Editing a minibinder against a DUF4351 protein

The target is a DUF4351 domain-containing protein from Desulfotomaculum sp., possibly just one domain of it. The binder is a 79-residue minibinder.

Target sequence: MLREASIVQDWIKEGMEEGMEKGMEKGEIKALQEAILDILEERFGMSKKNIGKKIKAIDDPVFLKSLHRKTVKVASLEEFAKLMEEAFQ

Starting binder: MSDVAKEFIEQLRKAGYSERYVKRVERALKDPEGNRAELAQIFSNVMDQAESPGKSGIPQDPEIAKRLYELAEELLKQL

Structure prediction before any mutation:
Amino acid sequence: MLREASIVQDWIKEGMEEGMEKGMEKGEIKALQEAILDILEERFGMSKKNIGKKIKAIDDPVFLKSLHRKTVKVASLEEFAKLMEEAFQ
Amino acid sequence: MSDVAKEFIEQLRKAGYSERYVKRVERALKDPEGNRAELAQIFSNVMDQAESPGKSGIPQDPEIAKRLYELAEELLKQL
């Protein structure tokens, strides 16, 4: 009986931890998308209307982290656009 | 603000630059000596983008691009 209740408690705990992790990932994705858009506007005057749909369509946090770092370093909007298009191949 | 600076702001809007960026540029132009480094970066960025119209997404119109380049170059000389 205690052993069976412990197994159920483990399943409930795993479900709660998984839900919290997914919520954090969604928050991270949104924050990275907004940071990229803010940097593009600051550096290049890019309107969020022009590129916002494409950026918000990227939901891979690993790719977004890499793109965010490169957004600071790219020499031009053209260079950034080439890097971003890789997400859709 | 000078006539050159006023036209630069108008052309930035026509080219499709964000209003937040345009207002930042307009504020910086009110104190060119205090904002010299920021304005130099802005004018250089606009000139770079104007050399590749359509490729960068701003500006797309070659006539606007030519005018922006001329205005940015003149304003940069005044710094």

The site on the target centres on the end of a helix (Glu41, Glu42, Arg43, Phe44) and the loop after it (Gly45, Met46, Ser47), with Asn50, Ser76, Leu77 and Glu78 completing the surface. Every structure and binding outcome here comes from computation, not experiment. Each trial edits the running best, initially the starting binder, and is compared with it.

1. Are Tyr21Phe and Arg24Tyr together predicted to make this binder stickier? Both lie in binder helix 2. Tyr21 rests against target Phe44 and Gly45, while Arg24 forms a salt bridge with target Glu42 and hydrogen-bonds to its backbone. No, far less sticky in the prediction, so the pair is dropped. The variant cannot be placed on the target with confidence. Tyrosine cannot supply arginine's positive charge, and phenylalanine lacks tyrosine's hydroxyl, so either loss could matter.

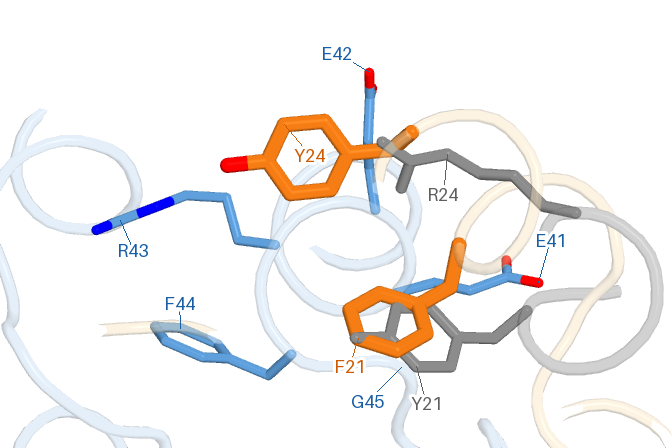
Tyr21Phe and Arg24Tyr beside target Glu41 to Gly45, with old side chains gray, new ones orange and target residues blue. Throughout, dashed lines are the polar contacts of just the one model drawn; only those that persist from model to model count as bonds in the text.

2. True or false: Asn45Asp is predicted to cost the binder some of its binding. Asn45, in binder helix 3, lies against target Phe44. False; predicted binding is about the same, and the starting binder remains the running best. Asp45 still meets Phe44, and binder Arg20 gains a salt bridge with target Glu42. Aspartate has nearly the shape of asparagine, which probably preserves the contact in this setting.

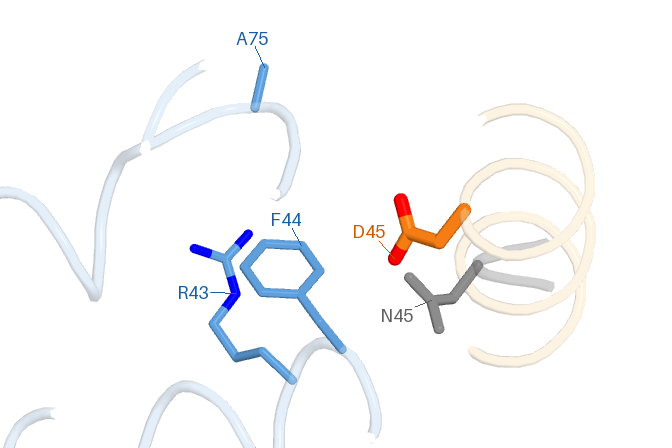
Asn45Asp with target Arg43, Phe44 and Ala75.

3. How would you describe the predicted impact of Ser18Arg on binding? Ser18, in the binder loop before helix 2, hydrogen-bonds to target Glu41, touches Ser47 and makes a backbone-to-backbone hydrogen bond with Gly45. Strongly negative, most likely, and the edit is discarded. No reliable bound arrangement emerges. Arginine might seem a natural partner for Glu41, but this close approach probably calls for a small, neutral side chain that donates a hydrogen bond at short range.

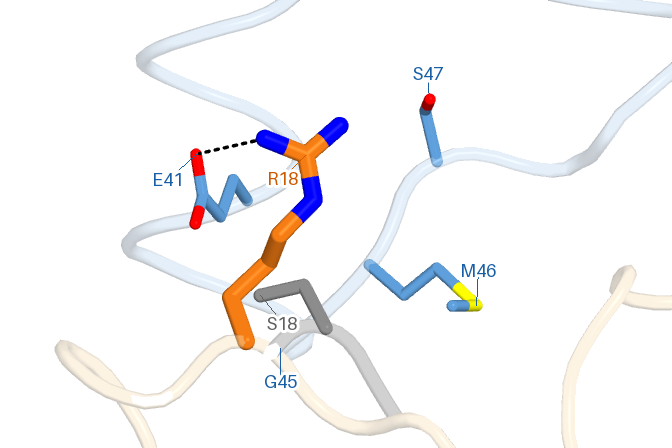
Ser18Arg with target Glu41, Gly45, Met46 and Ser47.

4. Is Tyr21Ile an upgrade over the running best for predicted binding? The binder's Tyr21 covers target Phe44 and Gly45. No, it's a large predicted downgrade, and tyrosine stays. The model finds no convincing way to dock the variant. Glycine leaves the target's backbone exposed to a flat ring, and short, branched isoleucine probably cannot cover the same surface. Whether the tyrosine hydroxyl also matters remains open.

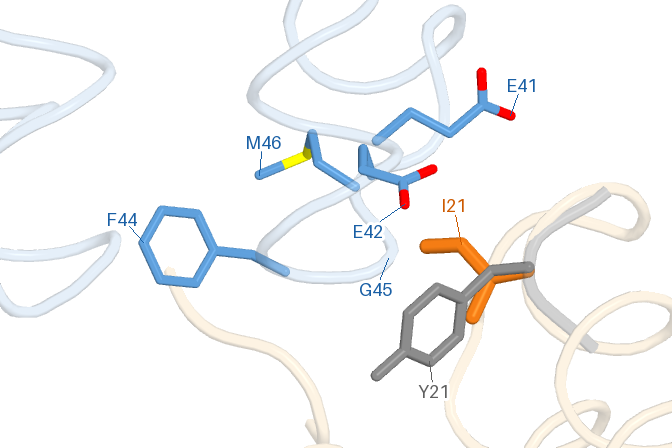
Tyr21Ile laid onto the earlier design's pose, with target Glu41, Glu42, Phe44, Gly45 and Met46.

5. Are Gln11Leu and Arg20Lys expected to make this binder stickier? Gln11, in binder helix 1, has no lasting contact with the target, while Arg20, in helix 2, leans on target Glu41 and forms a salt bridge with it. Yes, stickier in the prediction, and both edits enter the running best. Leu11 also stays off the target, and Lys20 touches Glu41 without the salt bridge, so that bridge appears dispensable. The contacts do not explain the gain, and neither edit can be credited alone.

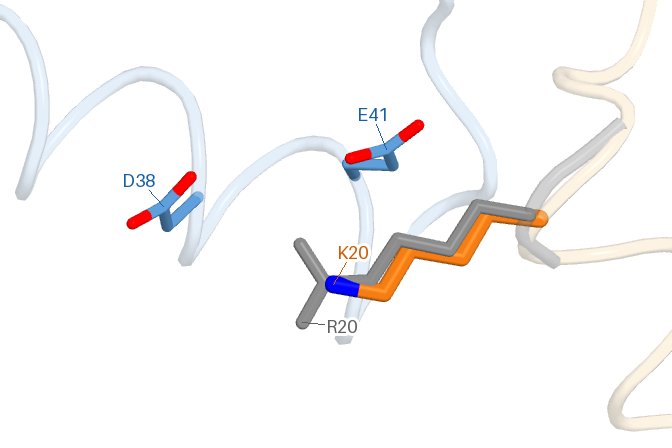
Arg20Lys with target Asp38 and Glu41.

6. True or false: Glu10Lys would cost the binder some predicted binding. Glu10 sits in binder helix 1, with no consistent partner on the target. False; binding is predicted to be retained at about the same level, and the edit is not carried forward. Lys10 finds no partner either, so the charge reversal is probably too remote to matter.

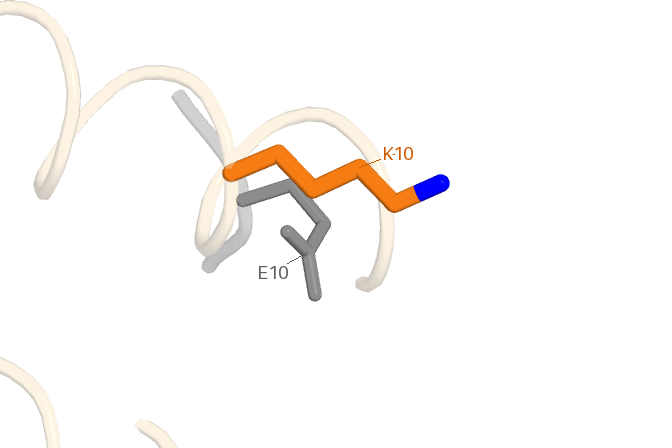
Glu10Lys, with no target residue close enough to be drawn.

7. What impact would you expect Gln49Glu to have on binding? Gln49, in binder helix 3, hydrogen-bonds to the backbone of target Phe44. Very negative, the prediction says, so glutamine stays. The variant's position on the target becomes uncertain. Glutamine's amide probably donates its hydrogen bond to a backbone carbonyl exposed at the end of the target's helix. Glutamate has almost the same shape but, when charged, cannot act as a donor.

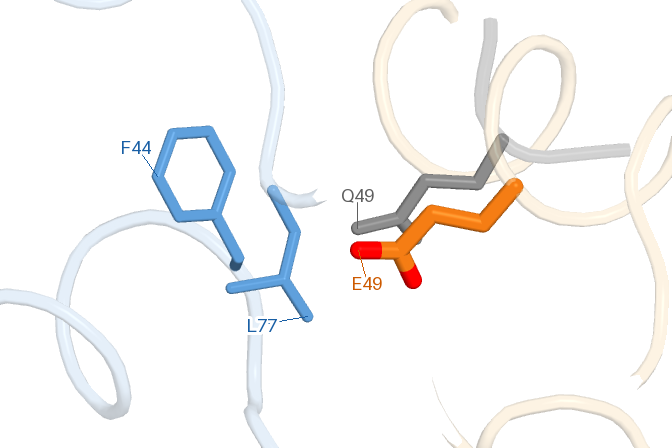
Gln49Glu with target Phe44 and Leu77.

8. Are Ser18Asp and Ile58Arg together a predicted upgrade over the running best? Binder Ser18 hydrogen-bonds to target Glu41 and Gly45, while Ile58, in the loop after helix 3, only grazes target Phe44, Gly45, Met46, Asn50 and Leu77. No, they are a steep predicted downgrade, and neither is kept. No trustworthy complex is modelled. Aspartate could repel Glu41, and arginine could sit poorly in a largely nonpolar patch, but this trial cannot separate the two.

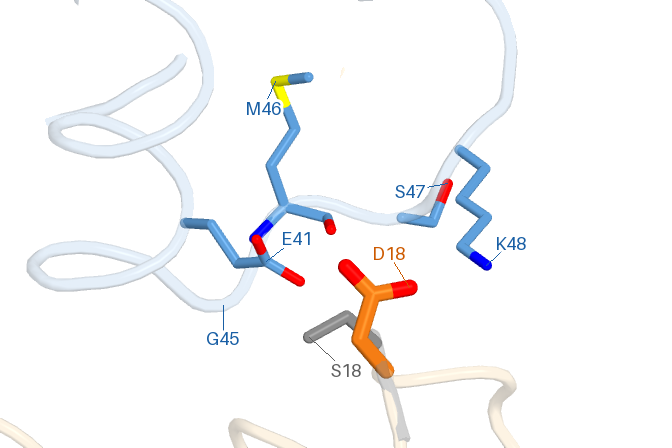
Ser18Asp with target Glu41, Gly45, Met46, Ser47 and Lys48.

9. Does Ala28Leu make the binder stickier in the model? Ala28 lies in binder helix 2 and does not regularly reach the target. Yes, it is predicted to be stickier, and Leu28 joins the running best. The leucine stays clear of the target too, so contacts offer no explanation. A larger nonpolar side chain might steady the binder's own fold, including the helix that presents Tyr21 and Arg24.

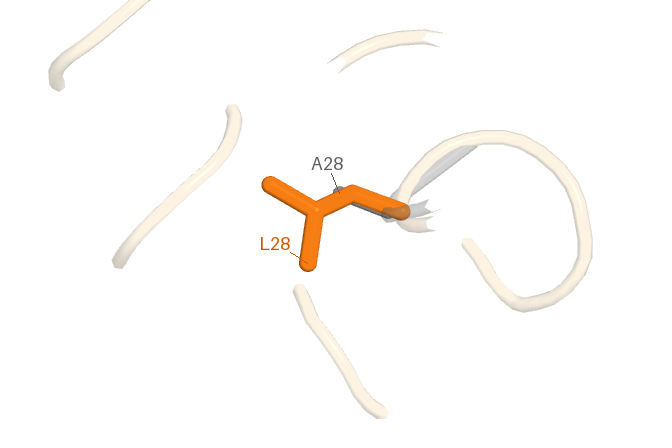
Ala28Leu, with no target residue near enough to show.

10. True or false: Glu51Lys is expected to weaken binding. Glu51, in binder helix 3, makes no persistent contact with the target. False; the binder gains predicted binding, and the edit is kept. Lys51 adds no direct contact. A more positive charge might suit a site bearing several glutamates, but the same swap at binder position 10 makes little difference, so any such effect would depend on location.

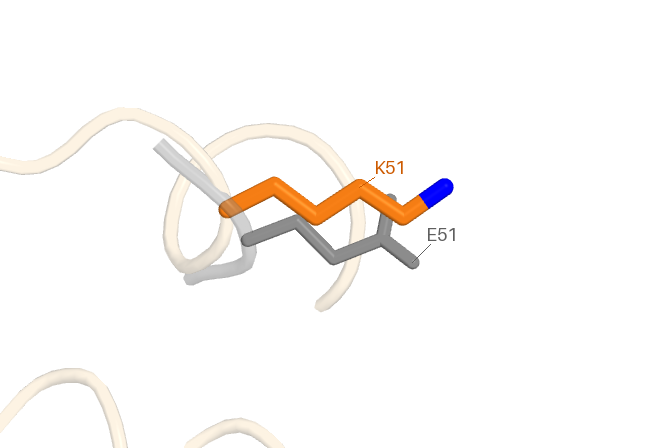
Glu51Lys, with no target residue within drawing range.

11. How would you describe the predicted impact of Tyr17Met with Gln49Leu? Tyr17, in the binder loop before helix 2, lies against target Gly45, while Gln49 hydrogen-bonds to the backbone of Phe44 and now also touches Leu77. Severely negative, most likely, and both edits are set aside. The binder no longer settles into a dependable pose. Leucine, like glutamate, cannot donate the hydrogen bond, which may be enough to explain the result. Losing the ring at position 17 could also contribute.

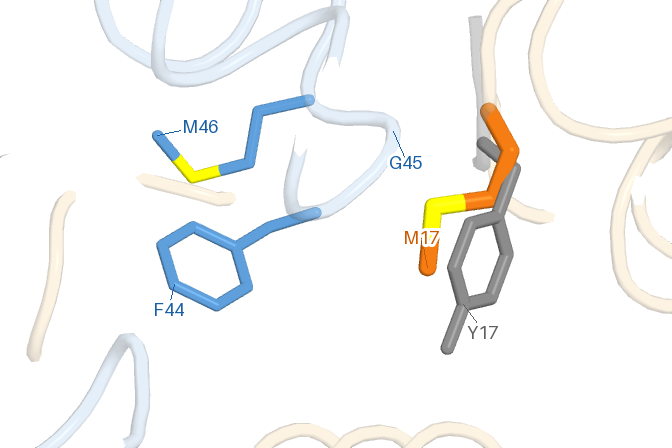
Tyr17Met with target Phe44, Gly45 and Met46.

12. Is Asn45Asp a predicted upgrade over the present running best? Binder Asn45 still rests on target Phe44, but the design now carries Leu11, Lys20, Leu28 and Lys51. No, it's a predicted downgrade, and asparagine stays. Asp45 loses Phe44 and only brushes target Arg43. In trial 2 the same edit holds that contact and comes with an extra salt bridge from Arg20, since replaced. Tolerance for aspartate here therefore seems to depend on the rest of the binder.

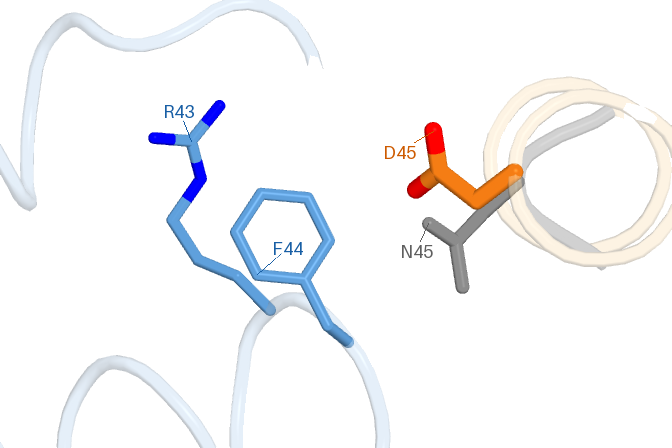
Asn45Asp with target Arg43 and Phe44.

13. Is Ser18Asp on its own predicted to make the binder stickier? Binder Ser18 touches target Glu41 and Ser47, bonding to Glu41 and, through its backbone, to Gly45. No, much less sticky by prediction, so serine stays. Asp18 keeps the backbone bond and both neighbors, but the hydrogen bond to Glu41 gives way to two negative charges close together. That exchange probably drives the loss, and it could account for trial 8 without any effect from Ile58Arg.

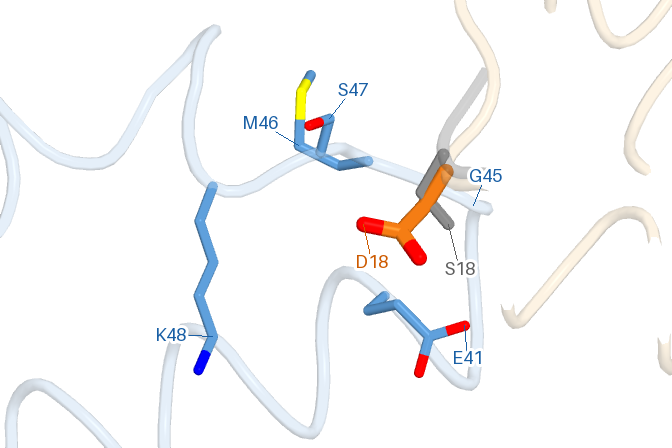
Ser18Asp with target Glu41 and Gly45 to Lys48.

14. True or false: Gly16Glu and Ser56Ala would cost the binder some predicted binding. Both are in binder loops, where Gly16 skims target Ser47 and Ser56 sits against target Glu78. False; predicted binding improves, and the pair enters the running best. Glu16 still only skims Ser47, whereas Ala56 touches Leu77 as well as Glu78. A small nonpolar side chain plausibly suits the leucine, although the gain cannot be assigned to either edit alone.

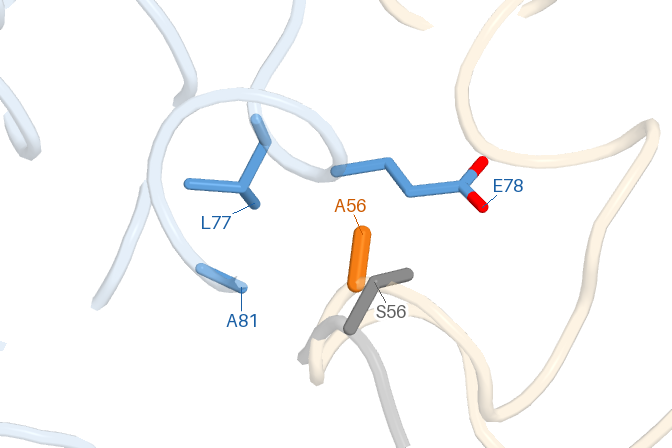
Ser56Ala with target Leu77, Glu78 and Ala81.

15. What is the expected impact of Ser18Asp combined with Arg24Phe? Binder Ser18 hydrogen-bonds to target Glu41 and Gly45, and Arg24 holds Glu42 by a salt bridge and a hydrogen bond to its backbone. Heavily negative, most likely, and the running best stands. The prediction yields no credible binding position. Phenylalanine can make neither of arginine's bonds, but Ser18Asp alone already brings a large predicted loss, so the cost of Arg24Phe is unknown.

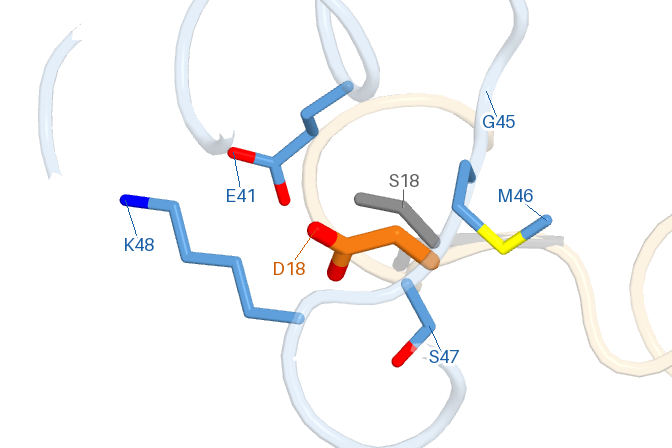
Ser18Asp laid onto the earlier design's pose, with target Glu41 and Gly45 to Lys48.

16. Are Lys55Pro and Ala56Glu an upgrade for predicted binding? In the binder loop after helix 3, Lys55 touches target Glu78, and Ala56 touches Leu77 and Glu78. No, they are a predicted downgrade, and neither is adopted. Pro55 loses hold of the target, while Glu56 forms a salt bridge with target Lys54 instead. Proline's rigidity or repulsion from Glu78 may shift the loop, and the new bridge apparently does not repay the lost contacts.

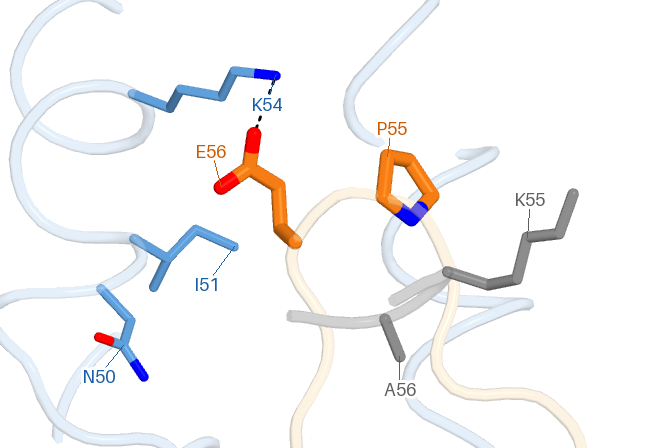
Lys55Pro and Ala56Glu with target Asn50, Ile51 and Lys54, the old binder laid onto the new pose.

The overall best is the design from trial 14, carrying Gln11Leu, Gly16Glu, Arg20Lys, Ala28Leu, Glu51Lys and Ser56Ala. It is predicted to bind far better than the starting binder, with a confidently modelled interface.

Final binder: MSDVAKEFIELLRKAEYSEKYVKRVERLLKDPEGNRAELAQIFSNVMDQAKSPGKAGIPQDPEIAKRLYELAEELLKQL

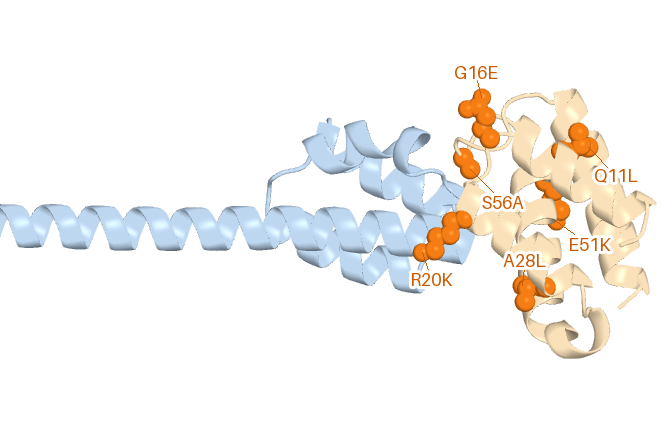
The whole final complex, with the target pale blue, the binder pale orange and side chains that differ from the start as orange spheres.

For this target, the predictions favor a binder that fits closely around Glu41 to Gly45. The clearest preferences are a small, neutral hydrogen-bond donor at binder position 18 for Glu41, tyrosine at 21 over Phe44 and Gly45, and glutamine at 49 for the Phe44 backbone. Neutral Asn45 is the safer choice beside Phe44. Binder Tyr17 on Gly45 and positively charged Arg24 on Glu42 look worth keeping, though neither is edited alone.

Around this core, the best design places Lys20 against target Glu41, Ile58 against Met46, and Lys55 and a small Ala56 at the Leu77 and Glu78 patch. Away from the interface, the predictions also favor binder Leu28 and Lys51. They argue against arginine or aspartate at 18, isoleucine at 21, losing the amide at 49, and pairing proline at 55 with glutamate at 56.